Biochemist: The target is a bacterial HTH cro/C1-type domain-containing protein: MLFRRIRDLREDKDLNQSAIAGYLGIDQSTYSGYELGKVNVPIEALMKLADFHAVSLDYLTGRTNVKQAYPKE

The starting antibody Fv, numbered sequentially along each chain, is: VH: EVQLVQSGAEVKKPGSSVKVSCKASGYTKPPNLISWVRQAPGQGLEWMGEILSKVGFAYYAQKFQGRVTITADESTSTAYMELSSLRSEDTAVYYCARRNLTRRRSTYWGQGTLVTVSS VL: NFMLTQPHSVSESPGKTVTISCTRSSGSINSYPIQWYQQRPGSAPTTVIYRTSNRPSGVPDRFSGSIDSSSNSASLTISGLKTEDEADYYCQSRDDYNTPVVFGGGTKLTVL

Structure prediction before any mutation:
């Protein structure tokens, strides 16, 4: 359950783990667990991360190399 | 080129509050990270806190927690830092600094705002 | 928390090369990128290096940044020193914990 792009997108923005954890409303240690693949990432957290980084869920989870999200219905 | 223009110098009494503004001239595409850094006379740079402007989430140095509030208004490209319960040791030049999170990730600095706290 | 330690001052002659060090006290220097800021007397800081080794537009290529993992340090190197390089220089980095942004204590560069 490792989603490498979660860490890669944060590091590309040079943001602290604590900043993203605060955005998600969780402890930094829980967020670190997401990045390391030690804690299952709730779908709600994945959606917030996709919104924060302005990428599709498919990109965030490694199912595509296309960043752009599908249009909302 | 982006320029950050800060509000003018202020003279304050102990126990009062100060609010410094920082406006980006020209368009700056969100998201941006806006930081506040102060420098007491003859001293180094001290980070106070930062805000993720698009999200509105602010994060503060422990030393200032409870006394500082950082806000941003994306519609005017302006960030604010308010410091309360001022003391003489809060006399410093206060800088805003801004970094785009996705493009040209260099940090741009405002000109600084002198805040003098005296009785 | 961690500290970034810089020499208090360095000096060198015009045309020569100077290196300013920035040593991280705990955690890896590689964990977060390093910024370098120049501050001339009476002026606001300006960025000379971001993300460890990148120069902003308008910064001469005689400014370079590097990392040495074995000493857990970053360096700002200024070649072809000019008198206008005389300034205070600060390094800056981050971590994941309580005080996420740290500046070095600053280095006064004198160009003799």
């Amino acid at each position: 359950m490792l989603f490498r792009r979660i860490r890669d997108l944060r590091e590309d923005k040079d943001l602290n783990q604590s900043a993203i954890a605060g955005y998600l409303g969780i402890d930094q240690s829980t967020y670190s667990g997401y990045e390391l693949g030690k804690v299952n990432v709730p779908i709600e957290a994945l959606m917030k991360l996709a919104d924060f980084h302005a990428v599709s869920l498919d990109y965030l989870t490694g199912r595509t190399n296309v960043k752009q999200a599908y249009p909302k219905e | 080129e982006v320029q950050l223009v800060q509000s003018g110098a202020e003279v304050k009494k102990p126990g009062s509050s100060v609010k410094v503004s920082c406006k980006a001239s020209g368009y700056t595409k969100p998201p941006n990270l806006i930081s506040w850094v102060r420098q007491a006379p003859g001293q180094g740079l001290e980070w106070m806190g930062e805000i993720l402007s698009k999200v509105g989430f602010a994060y503060y140095a422990q030393k200032f927690q409870g006394r500082v509030t950082i806000t941003a208004d994306e519609s005017t490209s302006t960030a604010y830092m308010e410091l309360s319960s001022l003391r003489s040791e809060d006399t410093a030049v206060y800088y805003c600094a801004r970094r785009n999170l996705t493009r040209r990730r260099s940090t741009y600095w405002g000109q600084g705002t002198l805040v003098t706290v005296s009785s | 928390n961690f500290m970034l330690t810089q020499p208090h001052s360095v000096s060198e002659s015009p045309g020569k090369t100077v290196t300013i060090s920035c040593t991280r006290s705990s955690g890896s220097i590689n964990s977060y990128p390093i910024q370098w800021y120049q501050q001339r007397p009476g002026s606001a800081p300006t960025t000379v290096i971001y993300r460890t080794s990148n120069r902003p537009s308008g910064v001469p290529d005689r400014f370079s940044g590097s990392i040495d993992s074995s000493s857990n340090s970053a360096s700002l190197t200024i070649s072809g020193l000019k008198t206008e390089d005389e300034a205070d220089y600060y390094c800056q980095s981050r971590d994941d914990y309580n005080t996420p942004v740290v500046f070095g204590g600053g280095t006064k560069l004198t160009v003799l």

All structures and binding outcomes here are computed predictions, not measurements.

How would you classify VH L33F/VL P33N? L33 in CDR-H1 touches target L15, and P33 in CDR-L1 touches target D14.

Structural biologist: Strongly detrimental to predicted affinity, so the starting design remains the baseline. No reliable binding pose emerges, leaving no contacts to explain the loss.

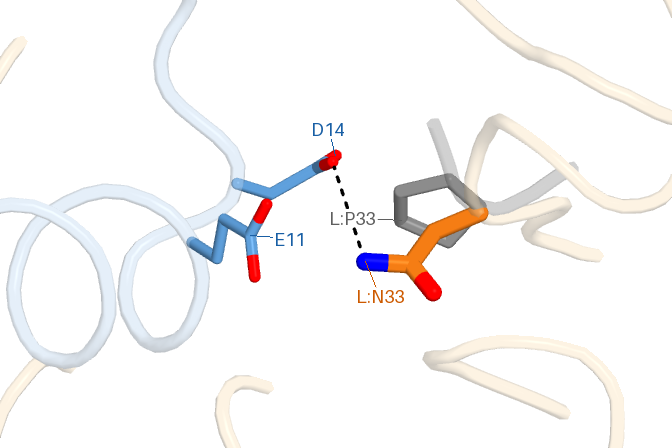
VL P33N near target E11 and D14, with the old side chain gray, the new one orange and target residues blue. Dashes in these pictures mark polar contacts in a single prediction; some don't hold up in repeat predictions, and the text doesn't count them.

Biochemist: In CDR-L3, Y97 grazes target S18 and Q28, while T99 makes no lasting contact. Does VL Y97K/T99P retain, exceed or fall short of baseline binding?

Structural biologist: It is predicted to far exceed it and becomes the baseline. K97 only brushes target Q28 and P99 stays unengaged, so contacts don't explain the gain. Proline might stiffen the loop, but neither substitution is isolated.

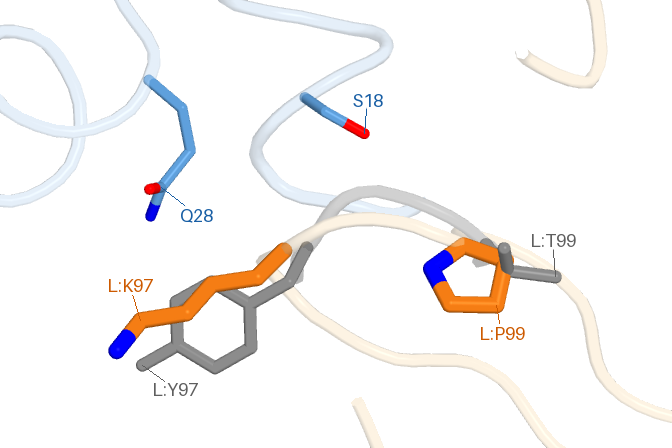
VL Y97K/T99P with target S18 and Q28.

Biochemist: K54 in CDR-H2 has no stable contact. Does VH K54F give the target a stronger partner?

Structural biologist: Yes, a stronger one in the model, and it carries forward. F54 packs against target F52, although VH L33 loses target L15. The aromatic ring probably extends the hydrophobic interface in a way lysine cannot.

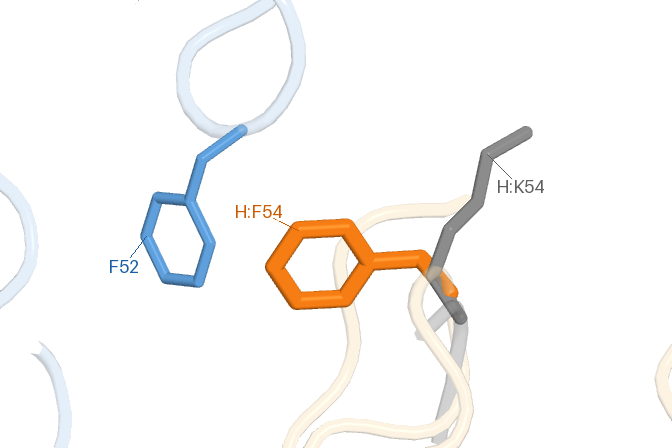
VH K54F with target F52.

Biochemist: How does VH F54G/VH F57Y/VL Y32M compare? Besides that F54 contact, F57 in CDR-H2 covers target G22 and Y23, and Y32 in CDR-L1 touches target N16 and hydrogen-bonds to R10.

Structural biologist: It probably underperforms the baseline. The pose shifts: G54 disengages, Y57 keeps only target G22, and M32 only target N16. Lost aromatic packing may contribute.

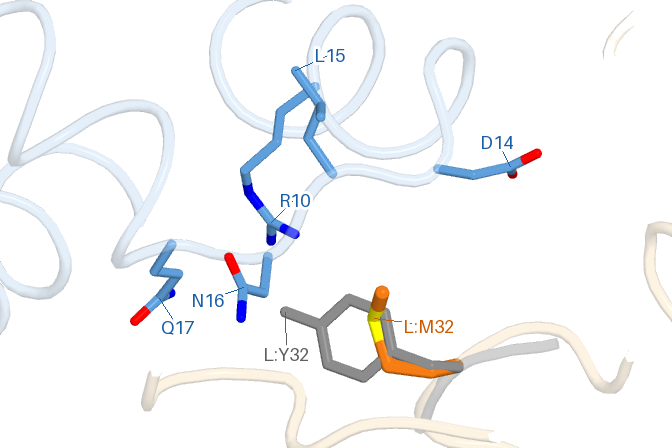
VL Y32M with target R10 and D14 through Q17.

Biochemist: Classify VH L52M/VL P100I. L52 in CDR-H2 contacts target L15 and F52; the P100 backbone in CDR-L3 hydrogen-bonds to target N16.

Structural biologist: Highly detrimental, by prediction. M52 adds target A19, but I100 merely skims target N16. The binder moves, and VH F54 and V55 leave target F52, so the added contact seems poor compensation.

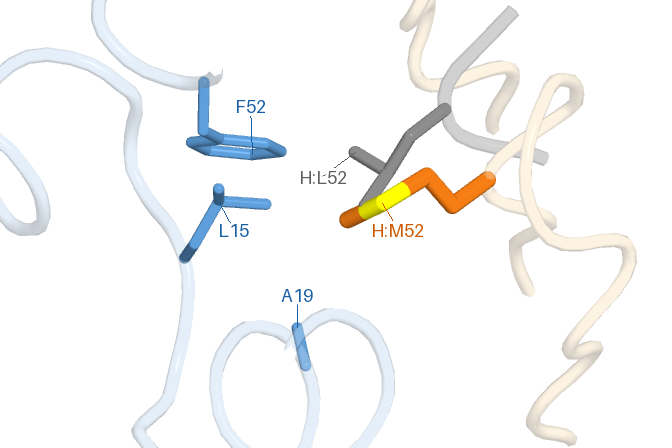
VH L52M with target L15, A19 and F52.

Biochemist: D96 in CDR-L3 rests against target Q17. Where does VL D96K stand against the baseline?

Structural biologist: Its computed binding falls far short. K96 makes a backbone hydrogen bond with target Q17, but VL Y32 and R94 lose target N16. The longer side chain may disturb how the neighbouring residues hold that asparagine.

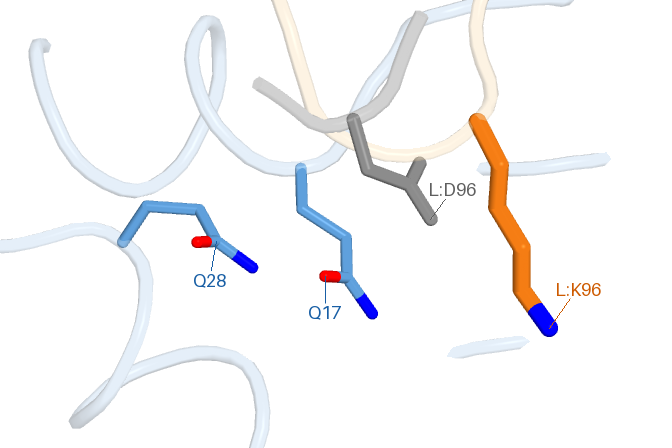
VL D96K with target Q17 and Q28.

Biochemist: Is VH F57E/L101W a stronger partner? F57 lies on target G22 and Y23, and L101 in CDR-H3 on target K13 and L15.

Structural biologist: No, it is expected to be much weaker. In a shifted pose, E57 disengages, W101 keeps only target K13, and VH R99 loses its bonds to the target backbone at K13 and D14. Either charge or excess bulk could spoil these packing sites.

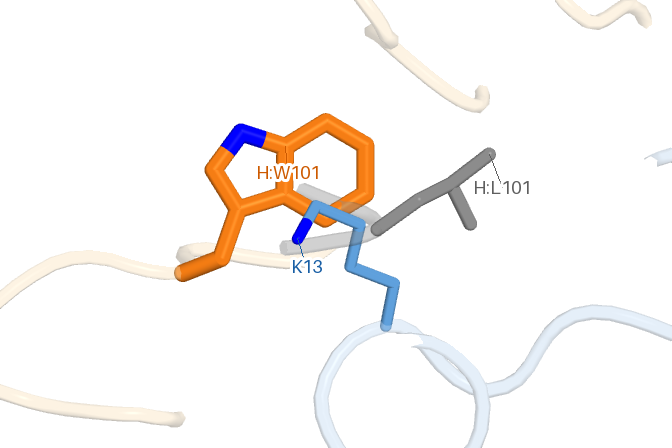
VH L101W with target K13, the old binder overlaid on the new pose.

Biochemist: Evaluate VH F57Y/VL Y32M/VL D96E. On the target, F57 meets G22 and Y23, Y32 meets R10 and N16, and D96 meets Q17.

Structural biologist: It probably underperforms by a wide margin. E96 forms salt bridges with target R7 and R10 but approaches the target's acidic E11 and E35. The pose changes, and VH L52 loses target L15 and F52. Repulsion and lost packing plausibly outweigh the bridges.

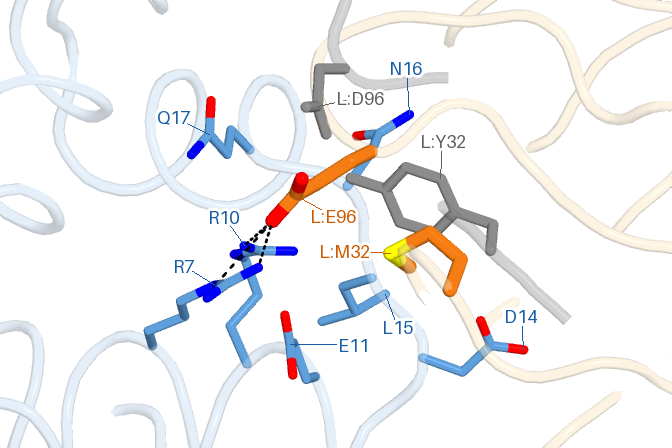
VL Y32M/D96E with target R7, R10, E11 and D14 through Q17.

Biochemist: What is the effect of VH P31L/F57M? P31 in CDR-H1 brushes target K13, and F57 spans target G22 and Y23.

Structural biologist: Severely detrimental in the model. L31 finds no lasting contact and M57 holds only target G22. As the binder shifts, VH V55 loses target F52 and VH L101 loses target L15. Flexible methionine may be a poor stand-in for a flat ring.

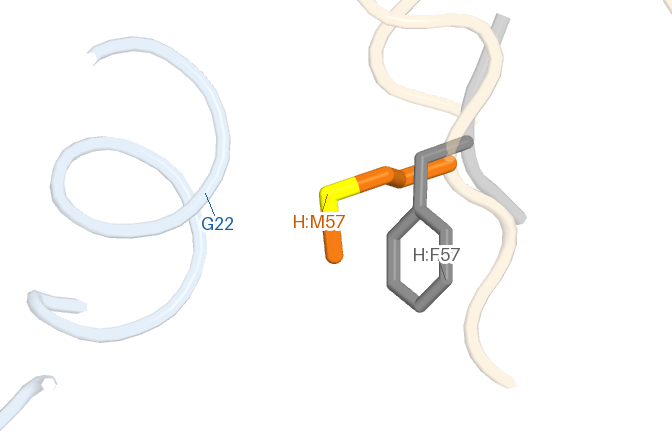
VH F57M with target G22, the old binder overlaid on the new pose.

Biochemist: L101 contacts target K13 and L15, while R51 in CDR-L2 forms a salt bridge with target D14. Does VH L101N/VL R51N retain baseline binding?

Structural biologist: It is predicted to fall far short, with no dependable pose. Removing a hydrophobic contact and a charge pair together is a likely cause, though their shares are unknown.

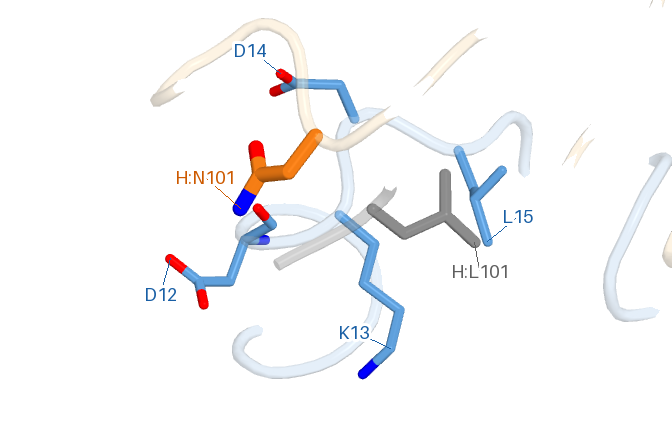
VH L101N overlaid on the earlier pose, with target D12 through L15.

Biochemist: Does VH F54I/VL D96G make a stronger partner? F54 sits against target F52, and D96 against target Q17.

Structural biologist: No, a far weaker one as modelled. I54 meets target Y23 instead, and G96 bonds to target Q17 through its backbone. In the altered pose, VH L52 loses target L15 and VH V55 loses target F52. Glycine may loosen its loop, or isoleucine may redirect the packing.

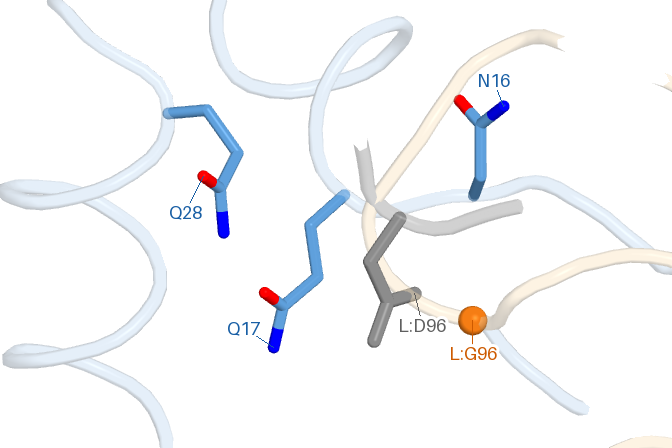
VL D96G with target N16, Q17 and Q28.

Biochemist: How does VL D96E compare on its own, at that same contact with target Q17?

Structural biologist: It probably underperforms badly. E96 again bridges to target R7 and R10 near E11 and E35, while the pose moves and VL Y32, R94 and D95 lose contacts with target N16. Glutamate keeps the charge yet fares poorly like lysine, suggesting that aspartate's short reach matters.

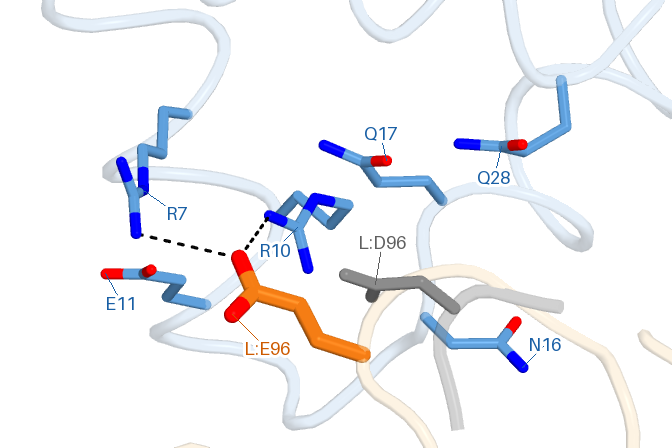
VL D96E with target R7, R10, E11, N16, Q17 and Q28.

Biochemist: Classify VH F57Y/VH R105K/VL Y32M. R105 in CDR-H3 holds target D12 by packing, a salt bridge and a hydrogen bond. F57 touches target G22 and Y23, and Y32 target R10 and N16.

Structural biologist: Very detrimental to computed binding. K105 keeps both polar bonds but not the packing, Y57 loses target Y23, and M32 lies on target L15 and N16. The binder shifts and VL R94 loses its bond to target N16. Every design containing both F57Y and Y32M fares worse, so lysine need not be responsible.

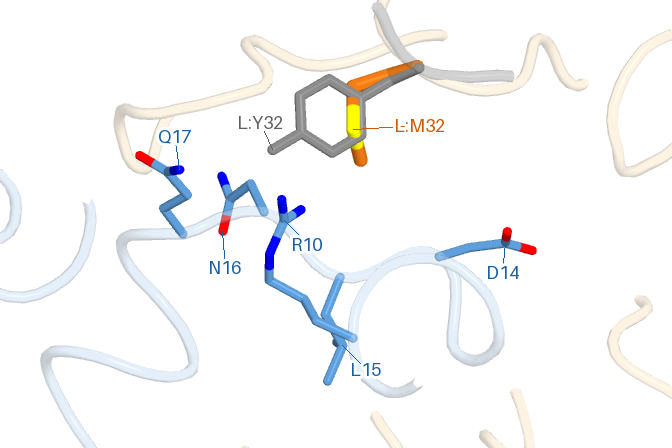
VL Y32M with target R10 and D14 through Q17.

Biochemist: Where does VH R104H/VL P33K/VL N98D stand? P33 touches target D14; R104 in CDR-H3 and N98 in CDR-L3 have no persistent contacts.

Structural biologist: Its predicted binding exceeds the baseline, and all three carry forward. K33 only grazes target D14, and H104 and D98 stay unengaged. VL Y32 loses its bond to target R10, but VL D96 gains hydrogen bonds to the target backbone at Q17 and S18, plus packing against Q28. The benefit may be indirect and cannot be assigned to one substitution.

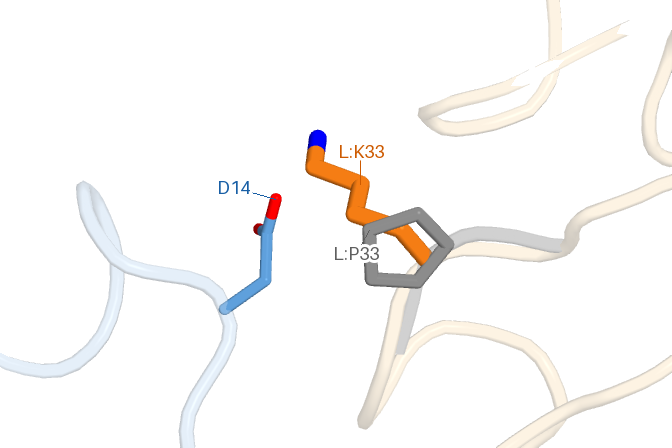
VL P33K with target D14.

Biochemist: Is VH L101N/VL Y32R a stronger partner? L101 contacts target K13 and L15; Y32 now touches target N16 and bonds to the Q17 backbone.

Structural biologist: No, a much weaker one by prediction, with no trustworthy pose to inspect. Both designs containing L101N end this way, which hints that the leucine matters without isolating it.

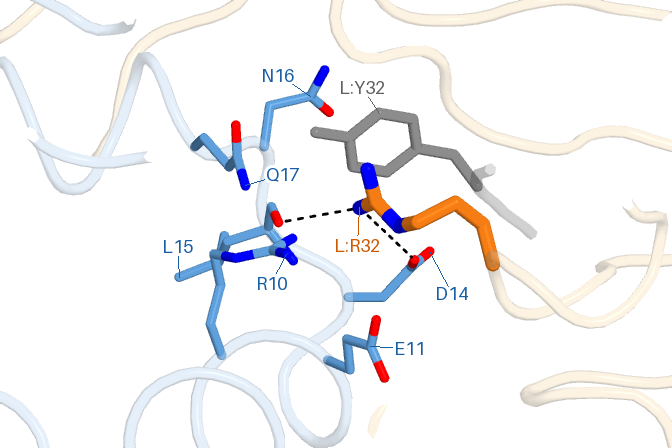
VL Y32R with target R10, E11 and D14 through Q17.

Biochemist: Evaluate VH V55Y/VL K33S/VL R51N. V55 in CDR-H2 nestles against target Y23 and F52, K33 skims target D14, and R51 pairs with that aspartate.

Structural biologist: It probably underperforms the baseline greatly, and its pose is too uncertain to read. Tyrosine could crowd the valine's site, and asparagine cannot replace the salt bridge.

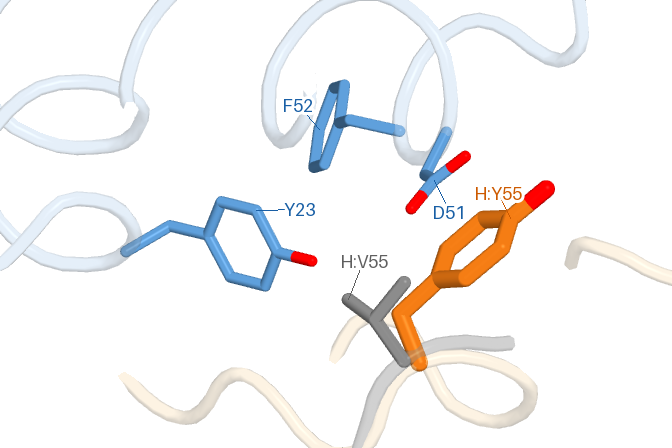
VH V55Y overlaid on the earlier pose, with target Y23, D51 and F52.

Biochemist: How would you classify VH F54V, which replaces the ring touching target F52?

Structural biologist: Detrimental to modelled affinity. V54 makes no stable contact, and VH T102 loses target K13. Valine is hydrophobic but probably too short to fill the ring's place.

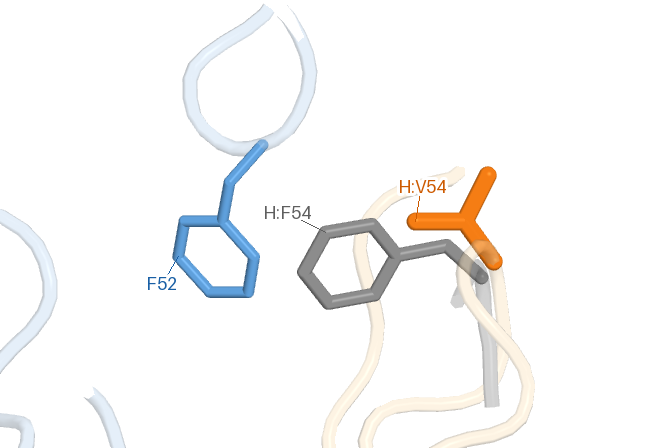
VH F54V with target F52.

Biochemist: Does VH F54P/VL R94N retain, exceed or fall short of the baseline? F54 meets target F52, and R94 in CDR-L3 both packs against and hydrogen-bonds to target N16.

Structural biologist: Its expected binding falls far short. P54 disengages, N94 just brushes target D14, and VL Y32 and D96 lose their bonds to the target Q17 backbone. Both the aromatic patch and the polar network appear to suffer.

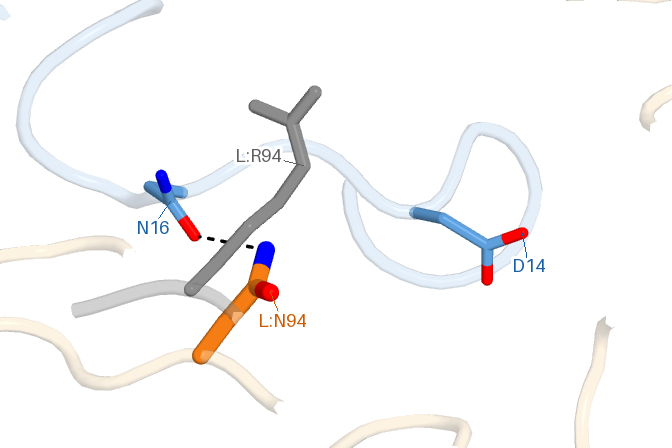
VL R94N with target D14 and N16.

Biochemist: Which design is best overall?

Structural biologist: The one carrying VH K54F/R104H and VL P33K/Y97K/N98D/T99P, predicted to bind far better than the start, with a confidently modelled interface: VH: EVQLVQSGAEVKKPGSSVKVSCKASGYTKPPNLISWVRQAPGQGLEWMGEILSFVGFAYYAQKFQGRVTITADESTSTAYMELSSLRSEDTAVYYCARRNLTRHRSTYWGQGTLVTVSS VL: NFMLTQPHSVSESPGKTVTISCTRSSGSINSYKIQWYQQRPGSAPTTVIYRTSNRPSGVPDRFSGSIDSSSNSASLTISGLKTEDEADYYCQSRDDKDPPVVFGGGTKLTVL

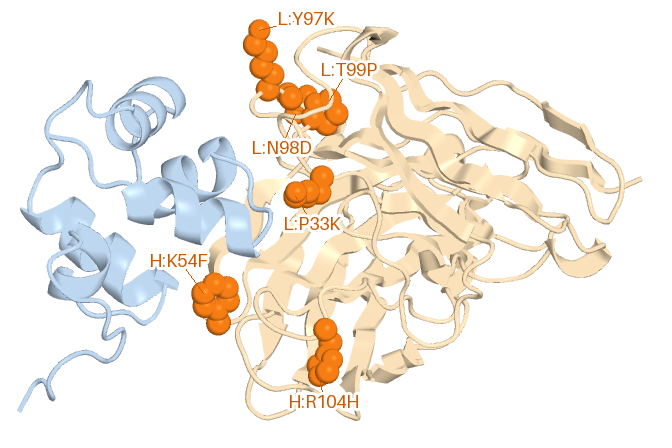
The final complex, with the target pale blue, the binder pale orange and side chains that differ from the start as orange spheres.

Biochemist: What does this target want from a binder?

Structural biologist: The predictions favor hydrophobic cover over target L15, G22, Y23 and F52: leucines at VH 52 and 101, compact valine at VH 55, and phenylalanines at VH 54 and 57. Position 54 has the clearest support, from single substitutions.

They also favor arginines at VH 99, VH 105 and VL 51 facing target D12 and D14. Target N16 is best surrounded by VL Y32, R94 and the backbones of VL D95 and P100, with a short aspartate at VL 96 bonding to the target backbone at Q17 and S18.

They disfavor lengthening VL 96, even for new salt bridges, shrinking VH 54, and combinations that put polar or bulkier residues into established hydrophobic contacts. The predicted gains come mostly from changing lightly engaged positions while preserving that core.